The target was the DUF370 domain-containing protein from Desulfitibacter.

Target sequence: MHLHIGGQWVVSLNDIIAILNIEKLSKANKEFYETAIYNKKLIEIISVKEAKTCIITPSKVYLSSISSYTLTKRIERFRNESISNVTLPQE

Starting binder sequence: MKYYYQVSFYDNDEPVLLFLSPSKEAIKELYKLLKEAKEENPKIKVDYEVFPVEKYSEYDKKLDEERSKEAIKFFKKFLKNYEKSSKKQ

This is the structural model for those sequences.
């Protein structure tokens, strides 16, 4: 299962550790975000000023303009589709 | 069937953090930590959800265990920083 996180970027759900809302949590989330990216490769799909969501994986951190609410809904859609789409192999 | 386990953390009804792992043990540990944080701050809500997964290899399982341990470390740091910010306000 893969999540489209903006532009041409796609991340496997297996790789996602966390999805952090950086739009609504100002100072504390910025400090955590800055700490989290210190040792990771930062992928700025959009500038940090415009980013709404931070997607954290073991090696990379992605900044997306797609809201955490929207990404959560996409993940929920995969859950519902996975129940019905389990029989369709992807090559 | 293998499952992904999701923990969602809300502050004042706003989504703050969604955590997703195929490791039930890691998610149970995170859920426990989030419940403890909820006791300190009543505005916090925590939800637990389970997602079915199509296919899951032994190699993927090993990688997820390692990633889950790292994720728990990240999340403990997140909670500590979050609590500091809440007290400043």
């Amino acid at each position: 299962m893969h999540l489209h996180i903006g532009g041409q970027w796609v991340v496997s759900l297996n790789d996602i550790i966390a999805i952090l809302n950086i739009e609504k949590l100002s100072k504390a989330n910025k400090e955590f975000y800055e700490t989290a990216i210190y040792n990771k490769k930062l992928i700025e799909i959009i500038s940090v000023k415009e980013a709404k969501t931070c997607i954290i994986t073991p090696s990379k951190v992605y900044l997306s303009s797609i809201s955490s609410y929207t990404l959560t809904k996409r993940i929920e859609r995969f859950r519902n589709e996975s129940i019905s789409n389990v029989t369709l192999p992807q090559e | 069937m293998k499952y992904y386990y999701q923990v969602s953390f809300y502050d004042n009804d706003e989504p703050v953090l969604l955590f997703l792992s195929p490791s039930k043990e890691a998610i149970k540990e995170l859920y426990k930590l989030l419940k403890e944080a909820k006791e300190e701050n009543p505005k916090i809500k925590v939800d637990y959800e389970v997602f079915p997964v199509e296919k899951y290899s032994e190699y993927d399982k090993k990688l997820d265990e390692e990633r889950s341990k790292e994720a728990i470390k990240f999340f403990k740091k997140f909670l500590k920083n979050y609590e500091k910010s809440s007290k400043k306000q």

All structures and binding outcomes described here were computed by a model, and none was measured experimentally.

## Round 1: L18V and N81W

Swapping in L18V and N81W left predicted binding about level, so the starting design remained the current lead. The model could not place that design reliably on the target. In the variant, binder V18 formed a backbone hydrogen bond with target I19, and binder W81 lay against target A28, N29 and F32, but these contacts brought no net gain.

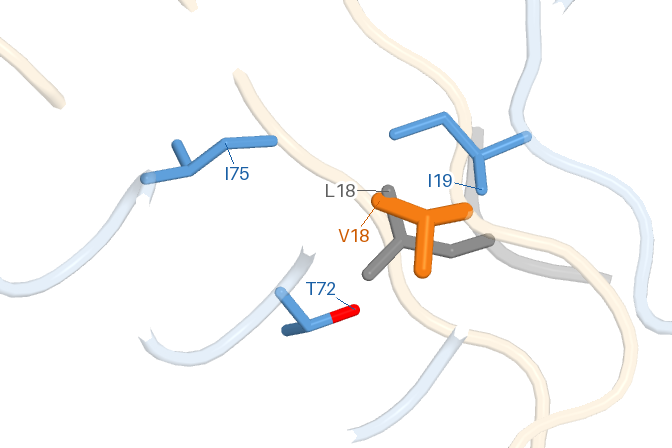
L18V near target I19, T72 and I75, with the old side chain in gray, the new one in orange and target residues in blue. Only one of the repeated predictions is pictured each time, with dashes for its possible hydrogen bonds; some don't hold up in repeat predictions, and the text doesn't count them.

## Round 2: L63Y and Y82K

With L63Y and Y82K, both in the binder's second helix, the design ranked higher and became the current lead. It now had a defined pose, with binder Y63 against target D15 and P58 and binder K82 making no lasting contact. Aromatic rings stack well on proline, which may have helped, though neither swap was tested alone.

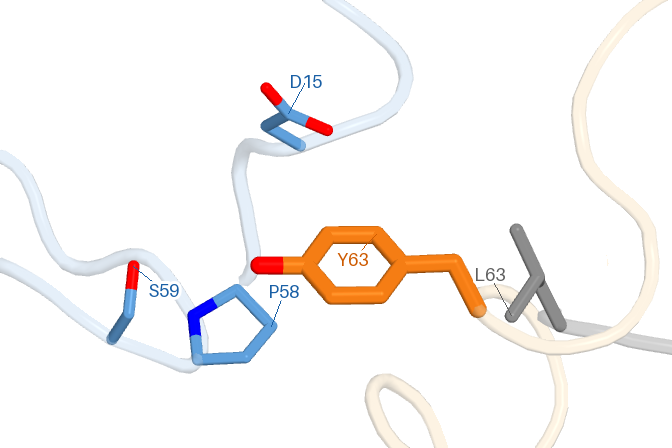
L63Y beside target D15, P58 and S59.

## Round 3: V16S

V16S made predicted binding much weaker and was dropped. The valine, in the binder's second strand, had shared a backbone hydrogen bond with target N21; with serine, the binder had no reliable placement. Serine offers the same backbone groups, so the loss may reflect valine's hydrophobic bulk and stronger preference for strands.

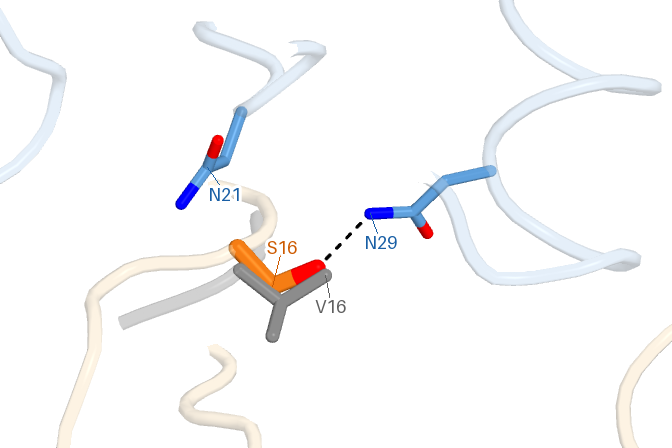
V16S with target N21 and N29.

## Round 4: L17F and F74I

Computed binding fell sharply with L17F and F74I, and neither was kept. Binder L17 had touched target L20, while binder F74 had nestled among target F32, T35, A36, K40 and I56. The variant's pose was uncertain. Isoleucine may have underfilled that largely hydrophobic patch, or the new ring at binder position 17 may have crowded the interface.

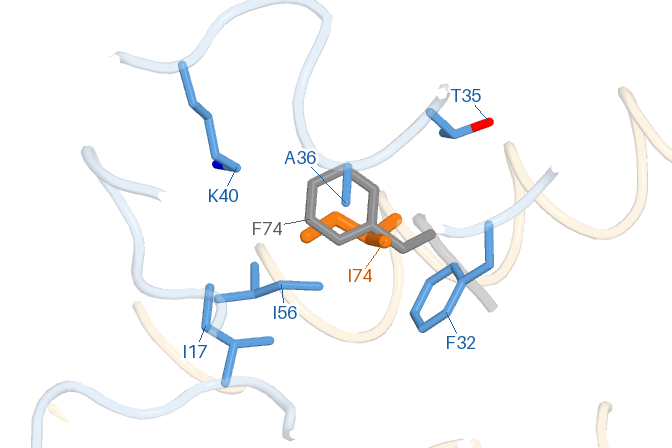
F74I among target I17, F32, T35, A36, K40 and I56.

## Round 5: E14Q, E49R and P52K

The combination of E14Q, E49R and P52K ranked lower and was set aside. Binder E14 and E49 had formed salt bridges with target K24 and R79, respectively, and binder P52 had rested on target I83 and V86. No dependable pose remained. Lost charge pairing, repulsion between arginines and a lysine facing nonpolar surface were all plausible causes.

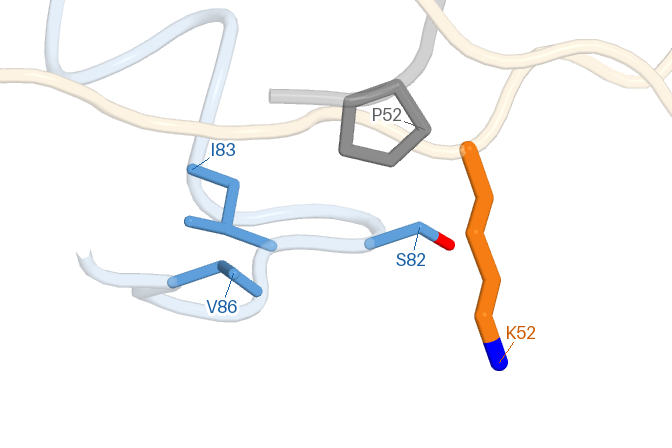
P52K near target S82, I83 and V86.

## Round 6: Y59H and R67Y

Y59H with R67Y was far less likely to bind, by the model, so the current lead stood. Binder Y59, in a loop, had no regular partner, but binder R67 had hydrogen-bonded to the backbone of target N14 and lain along D15 and P58. The variant could not be placed with confidence, perhaps because tyrosine lacks arginine's flexible reach, although the loop swap may also have mattered.

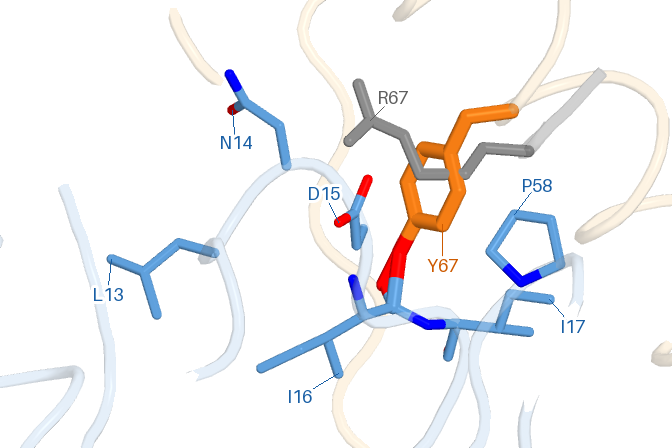
R67Y beside target L13 through I17 and P58.

## Round 7: S57E

The loop swap S57E was predicted to stabilize the complex and was carried forward. Where serine had made no persistent contact, binder E57 hydrogen-bonded to the backbone of target M1 and, through its own backbone, to target N14. The longer side chain probably helped tether the loop. Elsewhere, binder V16 gained contact with target L20, while binder P15 let go of target S68 and Y69.

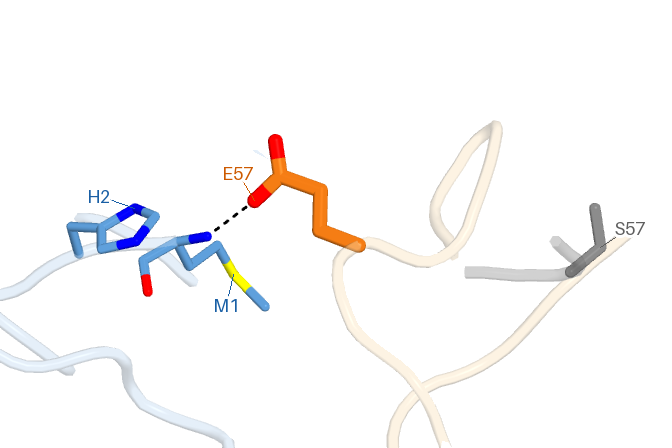
S57E near target M1 and H2, with the old binder overlaid on the new pose.

## Round 8: L20I and K77L

Computed binding went up with L20I and K77L, and both joined the current lead. Binder residue 20 touched target L13 before and after. Binder K77 had reached only target F32, whereas leucine also covered T35 and A36. A nonpolar side chain seemed better suited to that face of the target helix, though the pairing left each swap's share unknown.

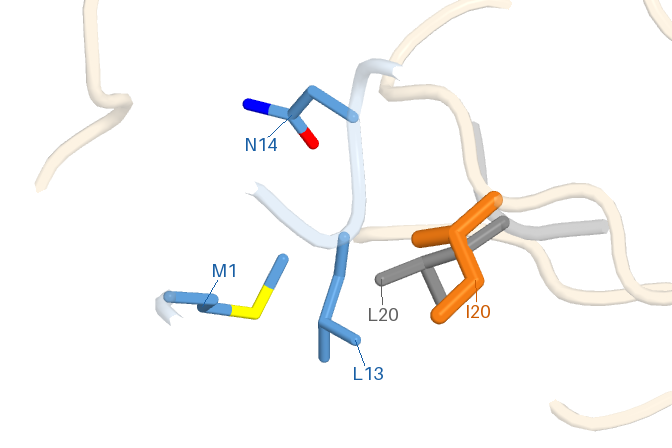
L20I with target M1, L13 and N14.

## Round 9: A71L and F78H

A71L and F78H together ranked far lower and were discarded. Binder L71 made fuller contact with target I17 than alanine had. Binder H78, however, gave up the phenylalanine's contact with target F32, instead touching target A28 and hydrogen-bonding to N29. The backbone bond between binder V16 and target I19 also disappeared. Either lost aromatic packing or crowding by leucine could have been responsible.

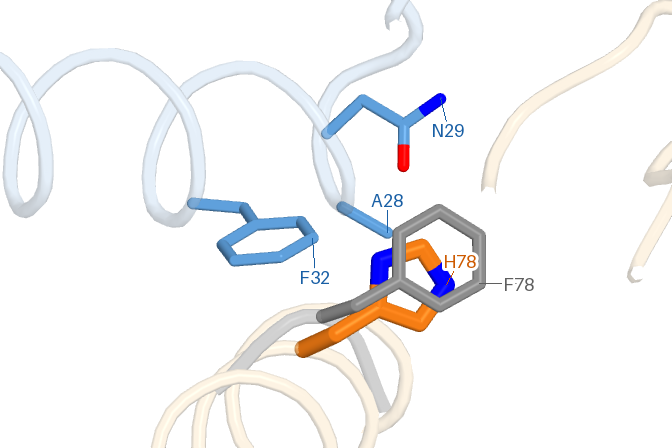
F78H near target A28, N29 and F32.

## Round 10: E49Q and F51D

Predicted binding was weaker after E49Q and F51D in the binder's third strand, so both were rejected. Binder Q49 gained a hydrogen bond and D51 a salt bridge to target R79, but the phenylalanine's contacts with target M1 and I83 were gone. The new polar links apparently did not make up for the lost nonpolar coverage.

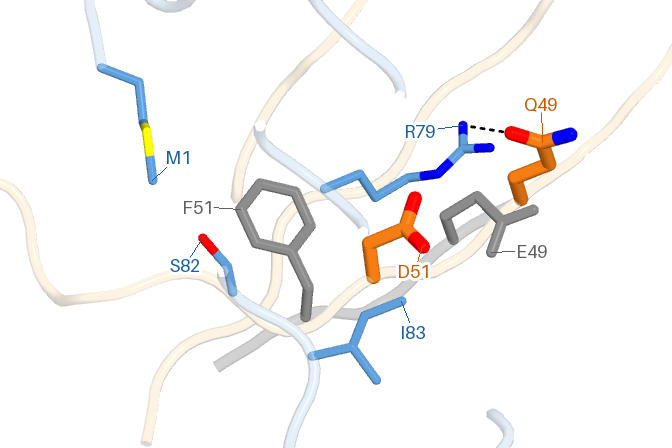
F51D and E49Q with target M1, R79, S82 and I83.

## Round 11: Q6M, E49M and Y59F

Together, Q6M, E49M and Y59F were predicted to destabilize the complex and went no further. Binder residue 6 traded a hydrogen bond with target R79 for contact with target I75. Binder M49 lay against target E76 and R79, and binder residue 59 still had no stable partner. The missing hydrogen bond may have mattered, but the whole pose shifted, obscuring the cause.

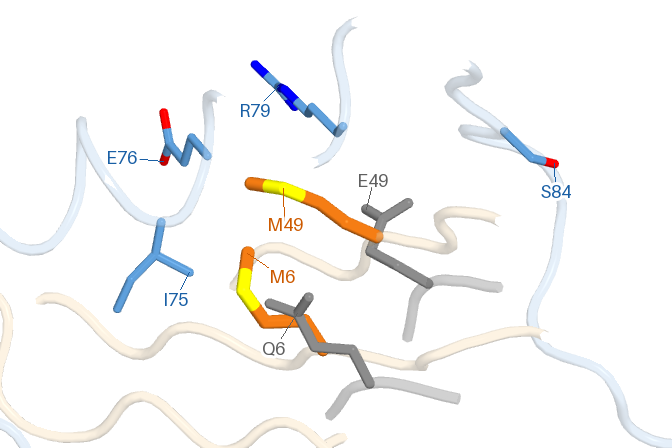
E49M and Q6M near target I75, E76, R79 and S84.

## Round 12: E14R and I20F

E14R and I20F lowered computed binding, leaving the current lead unchanged. Binder E14 had hydrogen-bonded to target N21, which arginine only grazed. Binder F20 retained contact with target L13 and reached target I75, but binder L18 lost its own hold on that residue. The larger ring may simply have displaced a neighbor.

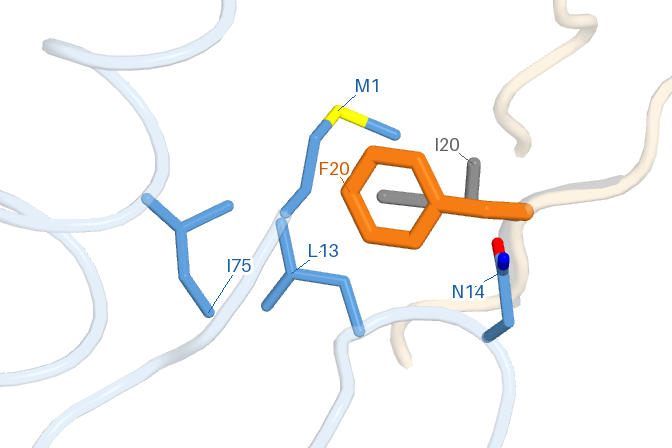
I20F among target M1, L13, N14 and I75.

## Round 13: F78I

On its own, F78I made the design much less likely to bind, by the model, and was not adopted. Isoleucine lost the ring's contact with target F32 and found no lasting substitute, while binder F74 slipped off target A36. Hydrophobicity alone appeared insufficient here without phenylalanine's reach and flat face.

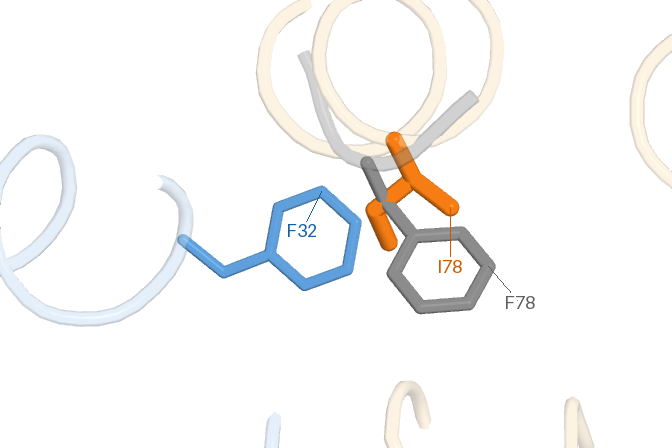
F78I beside target F32.

## Round 14: F78D

F78D ranked far below the current lead and was also dropped. Aspartate did not hold the contact with target F32, and the backbone bonds from binder V16 and L18 to target I19 and I17 were lost. A short, charged side chain was probably a poor substitute for the ring, with effects reaching the strand pairing.

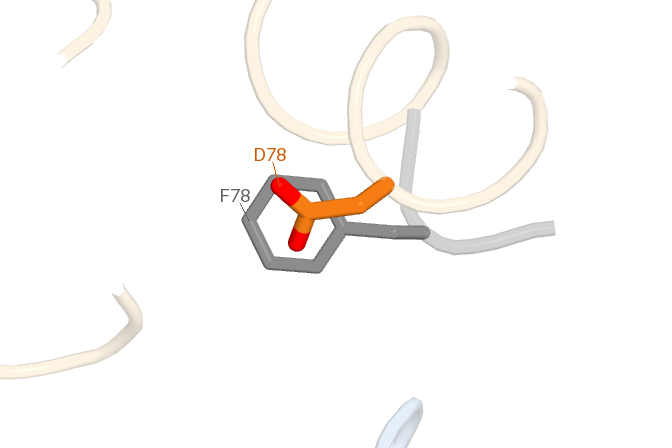
F78D with the old binder overlaid on the new pose and no target residue near enough to show.

## Round 15: E14N, E57D and F78V

Predicted binding weakened greatly with E14N, E57D and F78V, and none was retained. Binder E14 and E57 had hydrogen-bonded to target N21 and M1, respectively, and binder F78 had met target F32. With all three shortened, the model found no trustworthy pose. This fitted the other losses at binder position 78 without singling out valine.

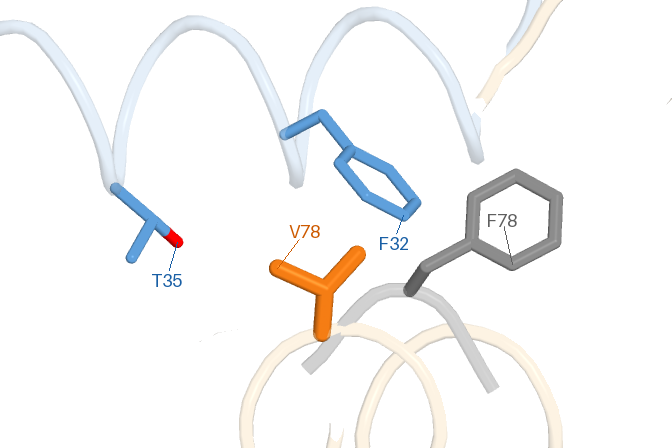
F78V near target F32 and T35.

## Round 16: R67K and N81L

The pair R67K and N81L was predicted to destabilize the complex strongly and was left behind. Binder K67 kept arginine's partners, including the backbones of target N14 and I16. Binder residue 81 exchanged a hydrogen bond to target N29 and contact with F32 for contacts with target A28 and E31. These modest changes did not readily explain so large a drop.

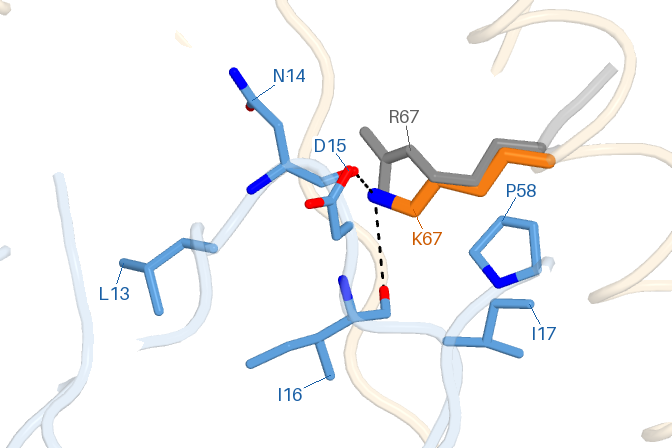
R67K alongside target L13 through I17 and P58.

## Round 17: E49I, E58K and N81F

E49I, E58K and N81F gave stronger predicted binding, and this variant became the current lead. Binder I49 stayed against target R79, and binder K58 had no consistent contact. Binder F81 gave up asparagine's hydrogen bond to target N29 but spread across target E31, F32 and T35, plausibly extending the hydrophobic cluster. No swap was isolated, and the gain came despite losing the backbone bond between binder V16 and target I19.

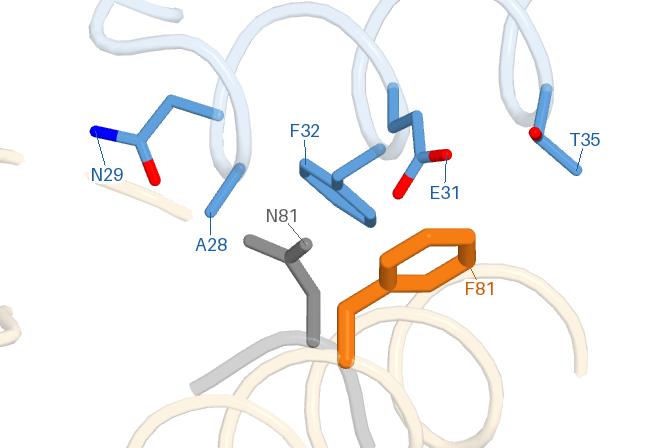
N81F with target A28, N29, E31, F32 and T35.

## Round 18: V16S, L18I and I49V

Computed binding dropped steeply with V16S, L18I and I49V, so the current lead was kept. Binder residue 18 lost its backbone bond to target I17 and moved from target I75 to T72. Binder V49 still met target R79. Binder residue 16 only brushed the target before and after, suggesting that any harm from serine came through the strand's shape or stability.

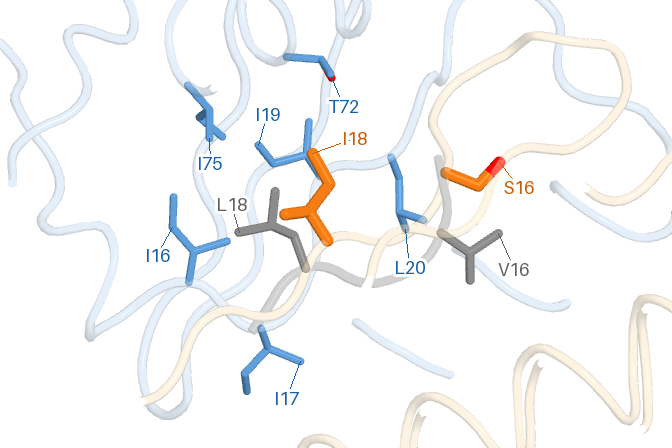
L18I and V16S near target I17, I19, L20, T72 and I75.

## Round 19: L18I and I27F

The design with L18I and I27F ranked lower and was not taken up. Binder I18 preserved the backbone bond to target I17 and the contact with I75, and added target I19. Binder residue 27, in the first helix, engaged the target steadily in neither form. The contacts offered no clear reason for the decline.

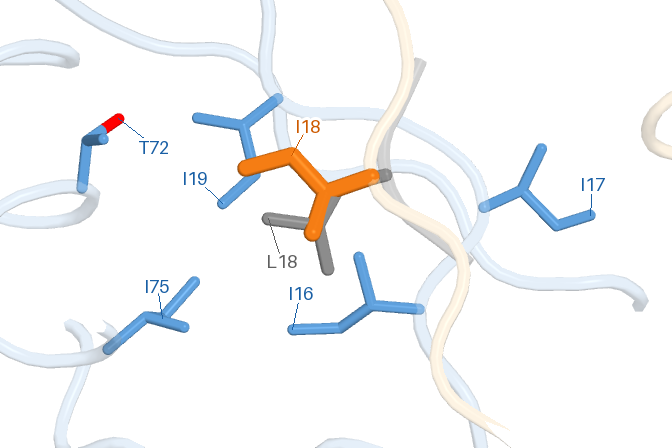
L18I among target I16, I17, I19, T72 and I75.

## The resulting design

The best design came from round 17 and ranked far above the start, with a confidently modelled interface. It carried L20I, E49I, S57E, E58K, L63Y, K77L, N81F and Y82K.

Final binder sequence: MKYYYQVSFYDNDEPVLLFISPSKEAIKELYKLLKEAKEENPKIKVDYIVFPVEKYEKYDKKYDEERSKEAIKFFKLFLKFKEKSSKKQ

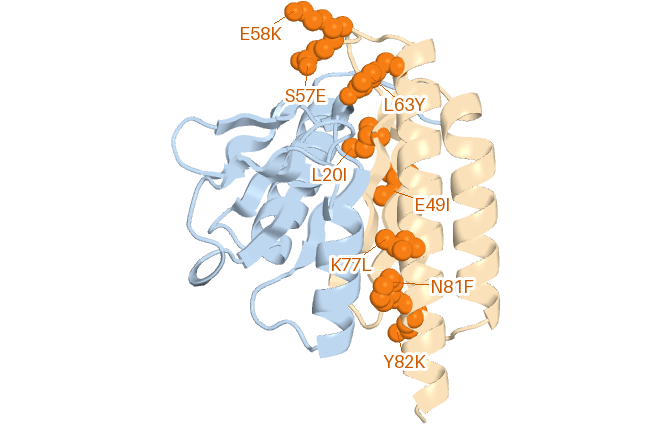
The final complex, with the target in pale blue, the binder in pale orange and side chains that differ from the start as orange spheres.

## What this target wants from a binder

The predictions favored a hydrophobic helix face around target F32, built from binder F74, L77, F78 and F81. The evidence was clearest for phenylalanine at position 78, where every variant with a replacement ranked far lower. They also favored a binder strand paired with the target's backbone, with L18 bonded to target I17 and strand-forming valine at binder position 16.

Polar anchors complemented this core: binder R67 reached the backbones of target N14 and I16, binder Y63 met target D15 and P58, and binder E57, the only swap to raise the ranking alone, held target M1. Binder Q6 and E14 hydrogen-bonded to target R79 and N21, respectively, while nonpolar binder F51 and P52 covered target I83.

The predictions argued against serine at binder position 16 and smaller or polar residues at 78. Less directly, through combined swaps, they disfavored replacing binder F51, P52, R67 or F74, and trading aromatic packing for an extra hydrogen bond or salt bridge.